Engineer: The site on this bacterial DUF1330 domain-containing protein is largely helical and mixes charged and polar side chains with hydrophobic ones. How does a minibinder cover the greasy parts without leaving polar groups stranded away from water?

The target sequence is: MPAYFIVEVHVTNPEPYAAYRDLATASVARHGGRFLARGGAVTALEGDWQPERFVIIEFPSVDAAKAFYTSADYQEALQVRLANSVGKAFIVEGYSPPM

The starting design, 90 residues long, is: EKVSEDELFEAYAAFNEVLREMDPEIMRQLAGQFLKFRRYFESKSKSGRAALREAKRRVERLLEQTDPELKERFEEAYNRLFEVLEKRAQ

A model of the two together, with the target as the first chain:
Amino acid sequence: MPAYFIVEVHVTNPEPYAAYRDLATASVARHGGRFLARGGAVTALEGDWQPERFVIIEFPSVDAAKAFYTSADYQEALQVRLANSVGKAFIVEGYSPPM
Amino acid sequence: EKVSEDELFEAYAAFNEVLREMDPEIMRQLAGQFLKFRRYFESKSKSGRAALREAKRRVERLLEQTDPELKERFEEAYNRLFEVLEKRAQ
């Protein structure tokens, strides 16, 4: 079952945040993930909430997404993200519909 | 395996949650010291233990600039993460 690593942030310092994007790109690739959404436009529908920067990364499994998160290379990238944005992140297990 | 991947994940998640609540400049410096901690655990060298003690002293100095409640939460999360990493290294 695939899993999705999801991040929603407000970027507080755009220039240093760009370094996170580069580090994260490399780390995601190294750990077998792929970006499905990366800061694209968000159309809010319900819930009185307007997500700002929204990122969705697909991993082959929940365990793979967790291993990515705890890896040394992603933890280095994460420090840049934490210093230059505010927001939330989580992992959700995917759904594979019948063929 | 004495420490599960879930235990490691939960320890990191709790640690990063506390970091996220700190003043951004203090958080950036603490995170840099933690990377040094992780590298020393991975190396398992005797010189790494001395560097680890120095990194701990630097962390203590940084925490003196932090709200006492956040300092306490950081120390709890840090000690738990440190314990988990030590068990995995054995």

Analyst: All structures and effects on binding here come from a structure prediction model, so they are plausible guesses rather than measurements. The starting design has no reliable placement on the target. Each variant is compared with the template, meaning the best design so far.

Engineer: What does Glu42→Lys do in the binder's second helix?

Analyst: Predicted binding is essentially unchanged. With either charge at this position the binder finds no convincing pose, so there are no contacts to interpret. The starting design remains the template.

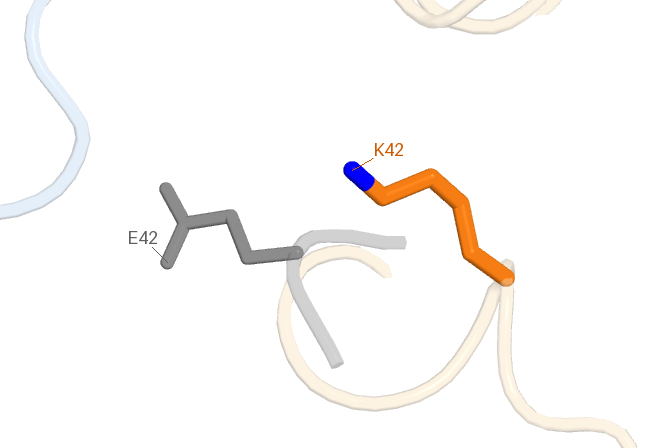
Glu42→Lys is shown with the old binder laid onto the new pose, the old side chain gray and the new one orange; target residues, blue in close-ups, are too distant to draw. The close-ups each come from a single predicted structure, whose polar contacts are dashed; the text counts only contacts that most of the models share.

Engineer: And Glu5→Leu, in the first helix?

Analyst: This variant is predicted to bind far better and becomes the template. The binder now has a defined pose, with Leu5 resting against target Asp63, Lys66 and Ala67. Leucine can cover the alanine methyl and the hydrocarbon stretch of the lysine, whereas glutamate would probably be costly to bury beside an aspartate. Even charged residues offer surface for hydrophobic packing.

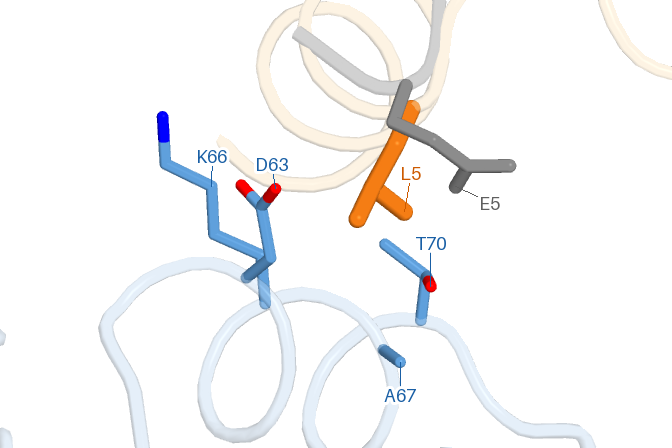
Glu5→Leu is shown with target Asp63, Lys66, Ala67 and Thr70.

Engineer: What about Leu19→Lys, farther along that helix?

Analyst: It is predicted to be harmful, so leucine stays. Both side chains lie against target Leu82, and lysine adds a hydrogen bond to target Gln79. That bond may not repay the cost of putting a charge beside a hydrophobic residue.

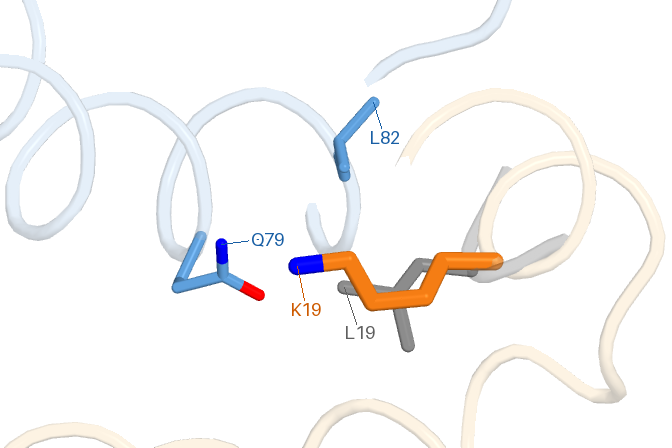
Leu19→Lys is shown with target Gln79 and Leu82.

Engineer: How does Arg28→Phe fare in the second helix?

Analyst: The modelled interface improves, and Phe28 is carried forward. Arginine meets only Ala83 on the target, while the ring spans Gln79, Val80 and Ala83, a largely nonpolar surface that plausibly suits it better.

Other contacts shift too. The binder's Gly32 backbone gains a hydrogen bond to target Gln79, its Leu35 reaches target Gln75, and its Arg39 forms a salt bridge with target Glu76. Meanwhile binder Leu19 leaves target Leu82, and binder Phe34 leaves target Gln79. The benefit may therefore include a reseating of the second helix.

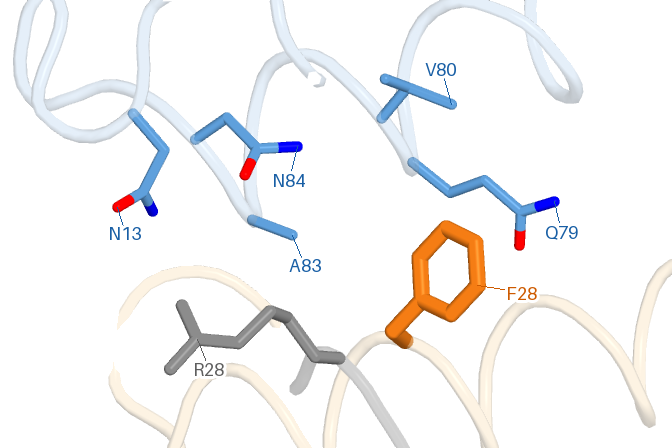
Arg28→Phe is shown with target Asn13, Gln79, Val80, Ala83 and Asn84.

Engineer: What happens with Glu10→Asp in the first helix?

Analyst: It is predicted to be harmless, but the template stays as it is. Neither side chain makes lasting contact with the target, and the mutation preserves the charge.

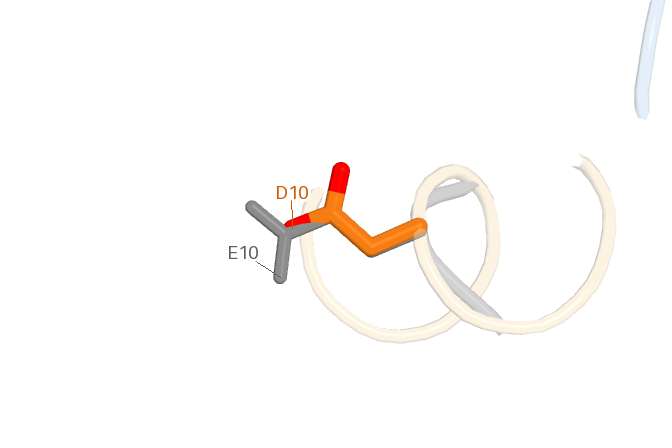
Glu10→Asp is shown with no target residue near enough to draw.

Engineer: Suppose Ala13→Val in the first helix comes with Gln29→Lys in the second.

Analyst: Predicted binding is improved, and both mutations enter the template. The contacts do not explain why. Binder position 13 only grazes target Tyr69 before and after, position 29 has no consistent target partner, and binder Asn16 stops packing against target Leu78. Neither mutation can be credited alone.

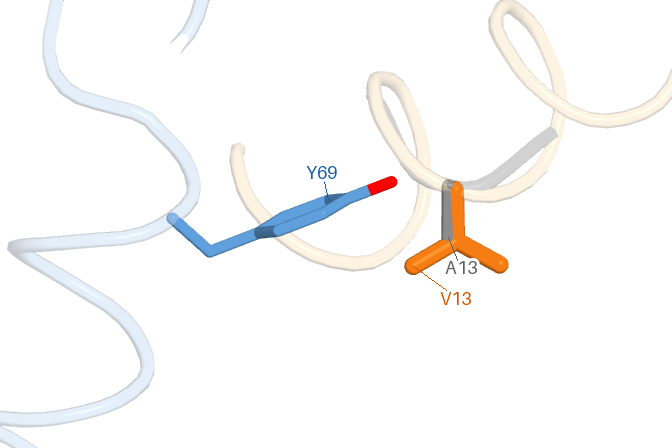
Ala13→Val is shown with target Tyr69.

Engineer: What does Phe9→Ile do in the first helix?

Analyst: It is predicted to be severely damaging, and Phe9 is retained. The ring lies against target Lys66, Tyr69, Thr70 and Ile91. Isoleucine keeps the helical neighbours but no longer reaches Ile91. Elsewhere, binder Arg20 loses its hydrogen bond to the target's Gly87 backbone, and moving binder Asp6 away from the like charge of target Asp63 does not compensate. The position seems to need the ring's reach and shape as well as its hydrophobicity.

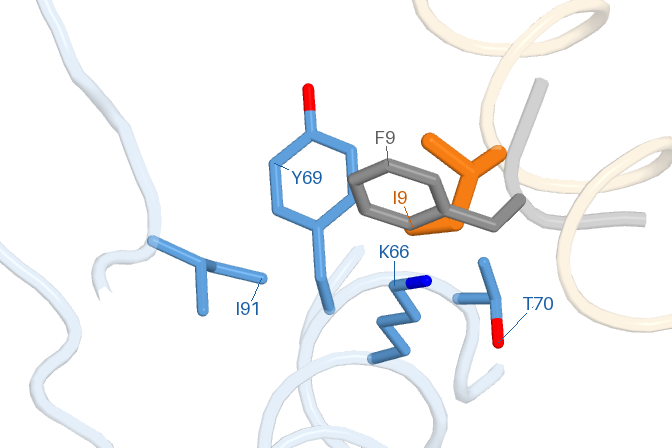
Phe9→Ile is shown with target Lys66, Tyr69, Thr70 and Ile91.

Engineer: And Ser4→Thr, in the loop before that helix?

Analyst: Predicted binding is about the same, so the template keeps serine. Both residues are small and carry a hydroxyl, and neither engages the target steadily.

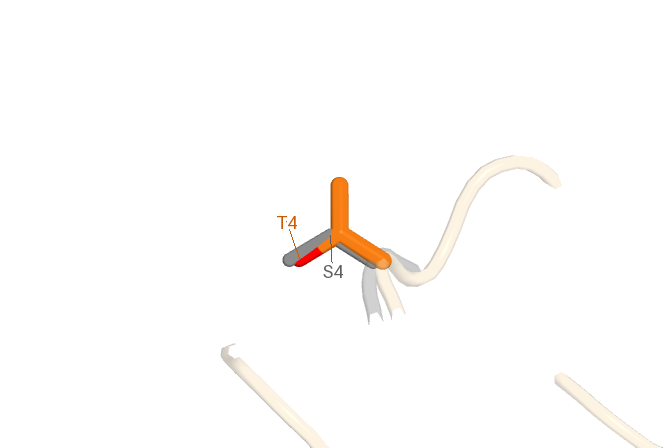
Ser4→Thr is shown with no target residue within drawing range.

Engineer: How about Asp6→Glu, early in the first helix?

Analyst: It is predicted to be tolerated, without a gain, and Asp6 stays. Either acid forms a salt bridge with target Lys66. Glutamate also avoids aspartate's close approach to target Asp63, so the level outcome suggests that this repulsion costs little.

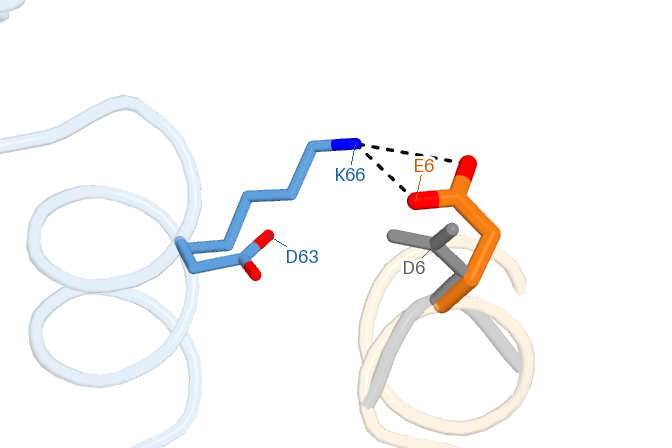
Asp6→Glu is shown with target Asp63 and Lys66.

Engineer: What if Glu10→Asp is paired with Glu76→Ala in the binder's fourth helix?

Analyst: The pair is predicted to be harmless and is not adopted. Neither binder position holds a target contact before or after, which fits the lack of effect.

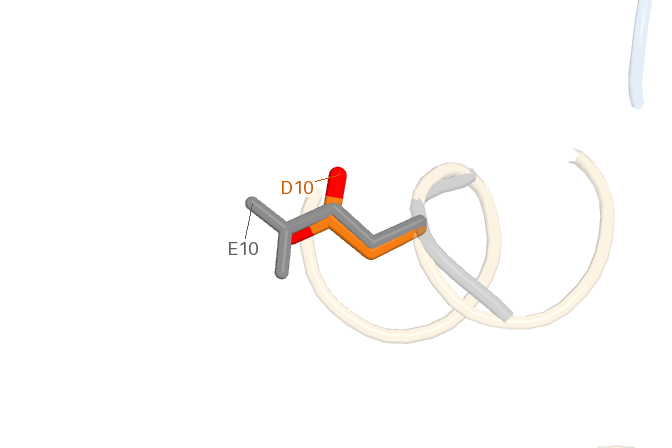
Glu10→Asp is shown without target residues, as none lies close enough.

Engineer: What comes of Ala31→Gly in the binder's second helix with Glu75→Asn in its fourth?

Analyst: The modelled interface deteriorates, and neither is kept. Ala31 sits against target Gln79, whereas glycine only brushes it, and the binder's Gly32 backbone loses its hydrogen bond to that glutamine. Binder position 75 has no regular target contact in either form. Glycine removes a methyl and can loosen a helix, making it a possible cause, but this variant does not separate the mutations.

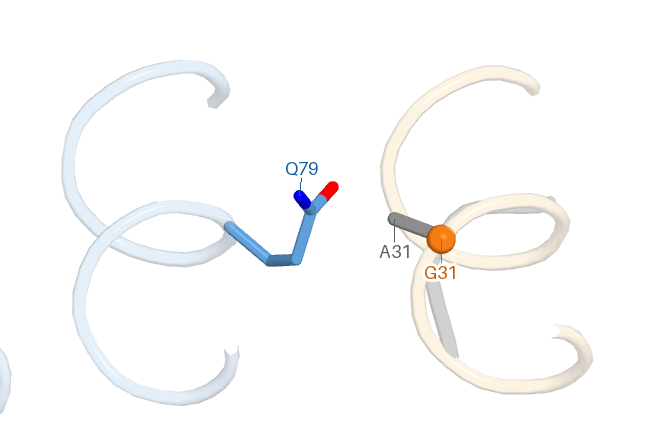
Ala31→Gly is shown with target Gln79.

Engineer: And Asn16→Ala, in the first helix?

Analyst: The variant is predicted to bind worse, so Asn16 stays. Its amide hydrogen-bonds to target Tyr69 and Gln75, while alanine makes only glancing contact with target Tyr69, Leu78 and Leu82. Binder Tyr12 gains packing against target Tyr69, as does binder Arg38 against target Ser71, but that apparently cannot replace well-matched polar partners.

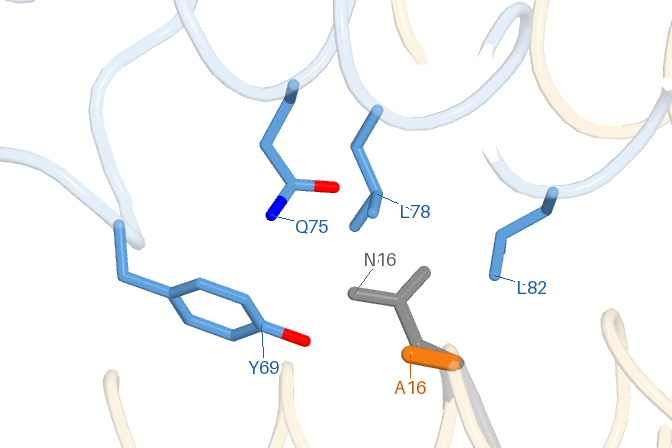
Asn16→Ala is shown with target Tyr69, Gln75, Leu78 and Leu82.

Engineer: What about Met27→Gly together with Ala31→Gly, both in the second helix?

Analyst: Predicted binding is roughly unchanged, and the template stands. Met27's packing against target Leu82 and Ala83 disappears, both glycines merely skim target Gln79, and the hydrogen bond from binder Gly32 is lost again. Binder Asn16 gains a hydrogen bond to Gln79, which might compensate. This cautions against blaming Ala31→Gly alone for the earlier pair's decline.

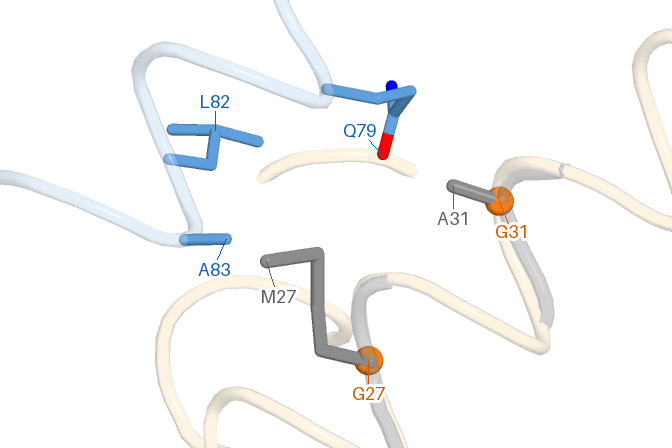
Met27→Gly and Ala31→Gly are shown with target Gln79, Leu82 and Ala83.

Engineer: How do Arg20→Gln in the first helix and Leu35→Ile in the second fare together?

Analyst: Predicted binding is reduced, and both are left out. Glutamine still leans on target Leu82 but lacks arginine's hydrogen bond to the target's Gly87 backbone, perhaps because it is shorter. In this template Leu35 covers target Ala72 and Glu76, while isoleucine meets Gln75 and Glu76. Either change, or both, could be responsible.

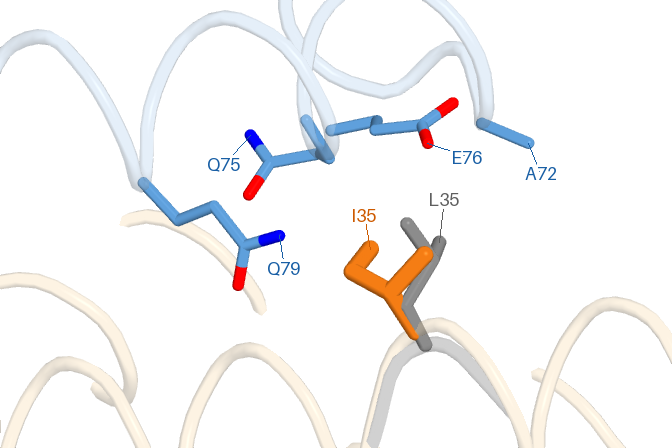
Leu35→Ile is shown with target Ala72, Gln75, Glu76 and Gln79.

Engineer: What does Leu35→Phe do by itself?

Analyst: It is predicted to be harmful, so leucine remains. The ring keeps contact with target Glu76 but gives up Ala72. A larger, flat side chain probably fits this part of the target helix less closely.

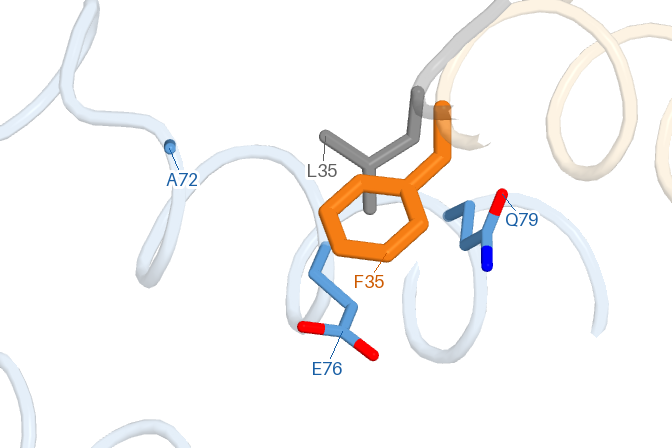
Leu35→Phe is shown with target Ala72, Glu76 and Gln79.

Engineer: And Leu35→Tyr?

Analyst: That variant is predicted to bind far worse and is set aside. Tyrosine loses target Ala72 and scarcely reaches Glu76, whose salt bridge with binder Arg39 also breaks. The ring and its hydroxyl may be hard to accommodate without disturbing that neighbouring pair.

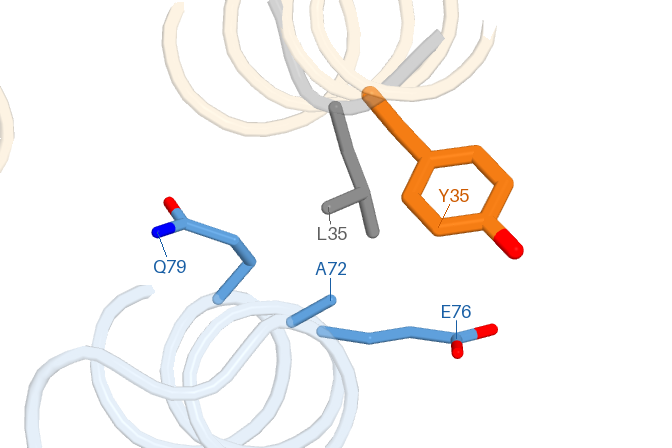
Leu35→Tyr is shown with target Ala72, Glu76 and Gln79.

Engineer: Which design is best overall?

Analyst: The one carrying Glu5→Leu, Ala13→Val, Arg28→Phe and Gln29→Lys. It is predicted to bind far better than the start, with a confidently modelled interface.

Its sequence is: EKVSLDELFEAYVAFNEVLREMDPEIMFKLAGQFLKFRRYFESKSKSGRAALREAKRRVERLLEQTDPELKERFEEAYNRLFEVLEKRAQ

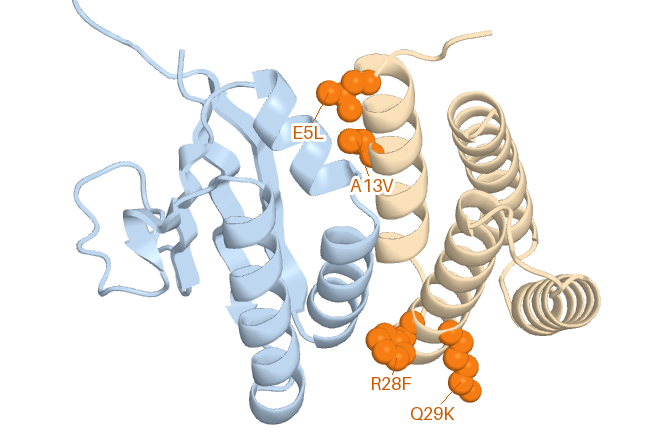
The whole final complex shows the target in pale blue and the binder in pale orange, with side chains that differ from the start as orange spheres.

Engineer: So what does this target want from a binder?

Analyst: The predictions favor well-fitted hydrophobic side chains on the first two helices. Binder position 5 suits leucine against target Asp63, Lys66 and Ala67, and position 9 suits a phenylalanine reaching target Ile91. Position 28 favors phenylalanine over target Gln79 and Val80, and position 35 favors leucine across target Ala72 and Glu76. Binder Leu8 and Tyr12 also cover target Thr70, though no variant probes them.

The favored polar contacts join binder Asn16 to target Tyr69 and Gln75, and an acid at binder position 6 to target Lys66. Binder Arg20 and Arg38 hydrogen-bond to the target backbone at Gly87 and Thr70 respectively, and binder Arg39 pairs with target Glu76, although the separate worth of these arginines is unknown.

In the binder, the predictions argue against isoleucine at 9, alanine at 16, lysine at 19 and aromatic rings at 35. They favor matching each side chain's shape to its own patch of the target while keeping nearby polar groups paired.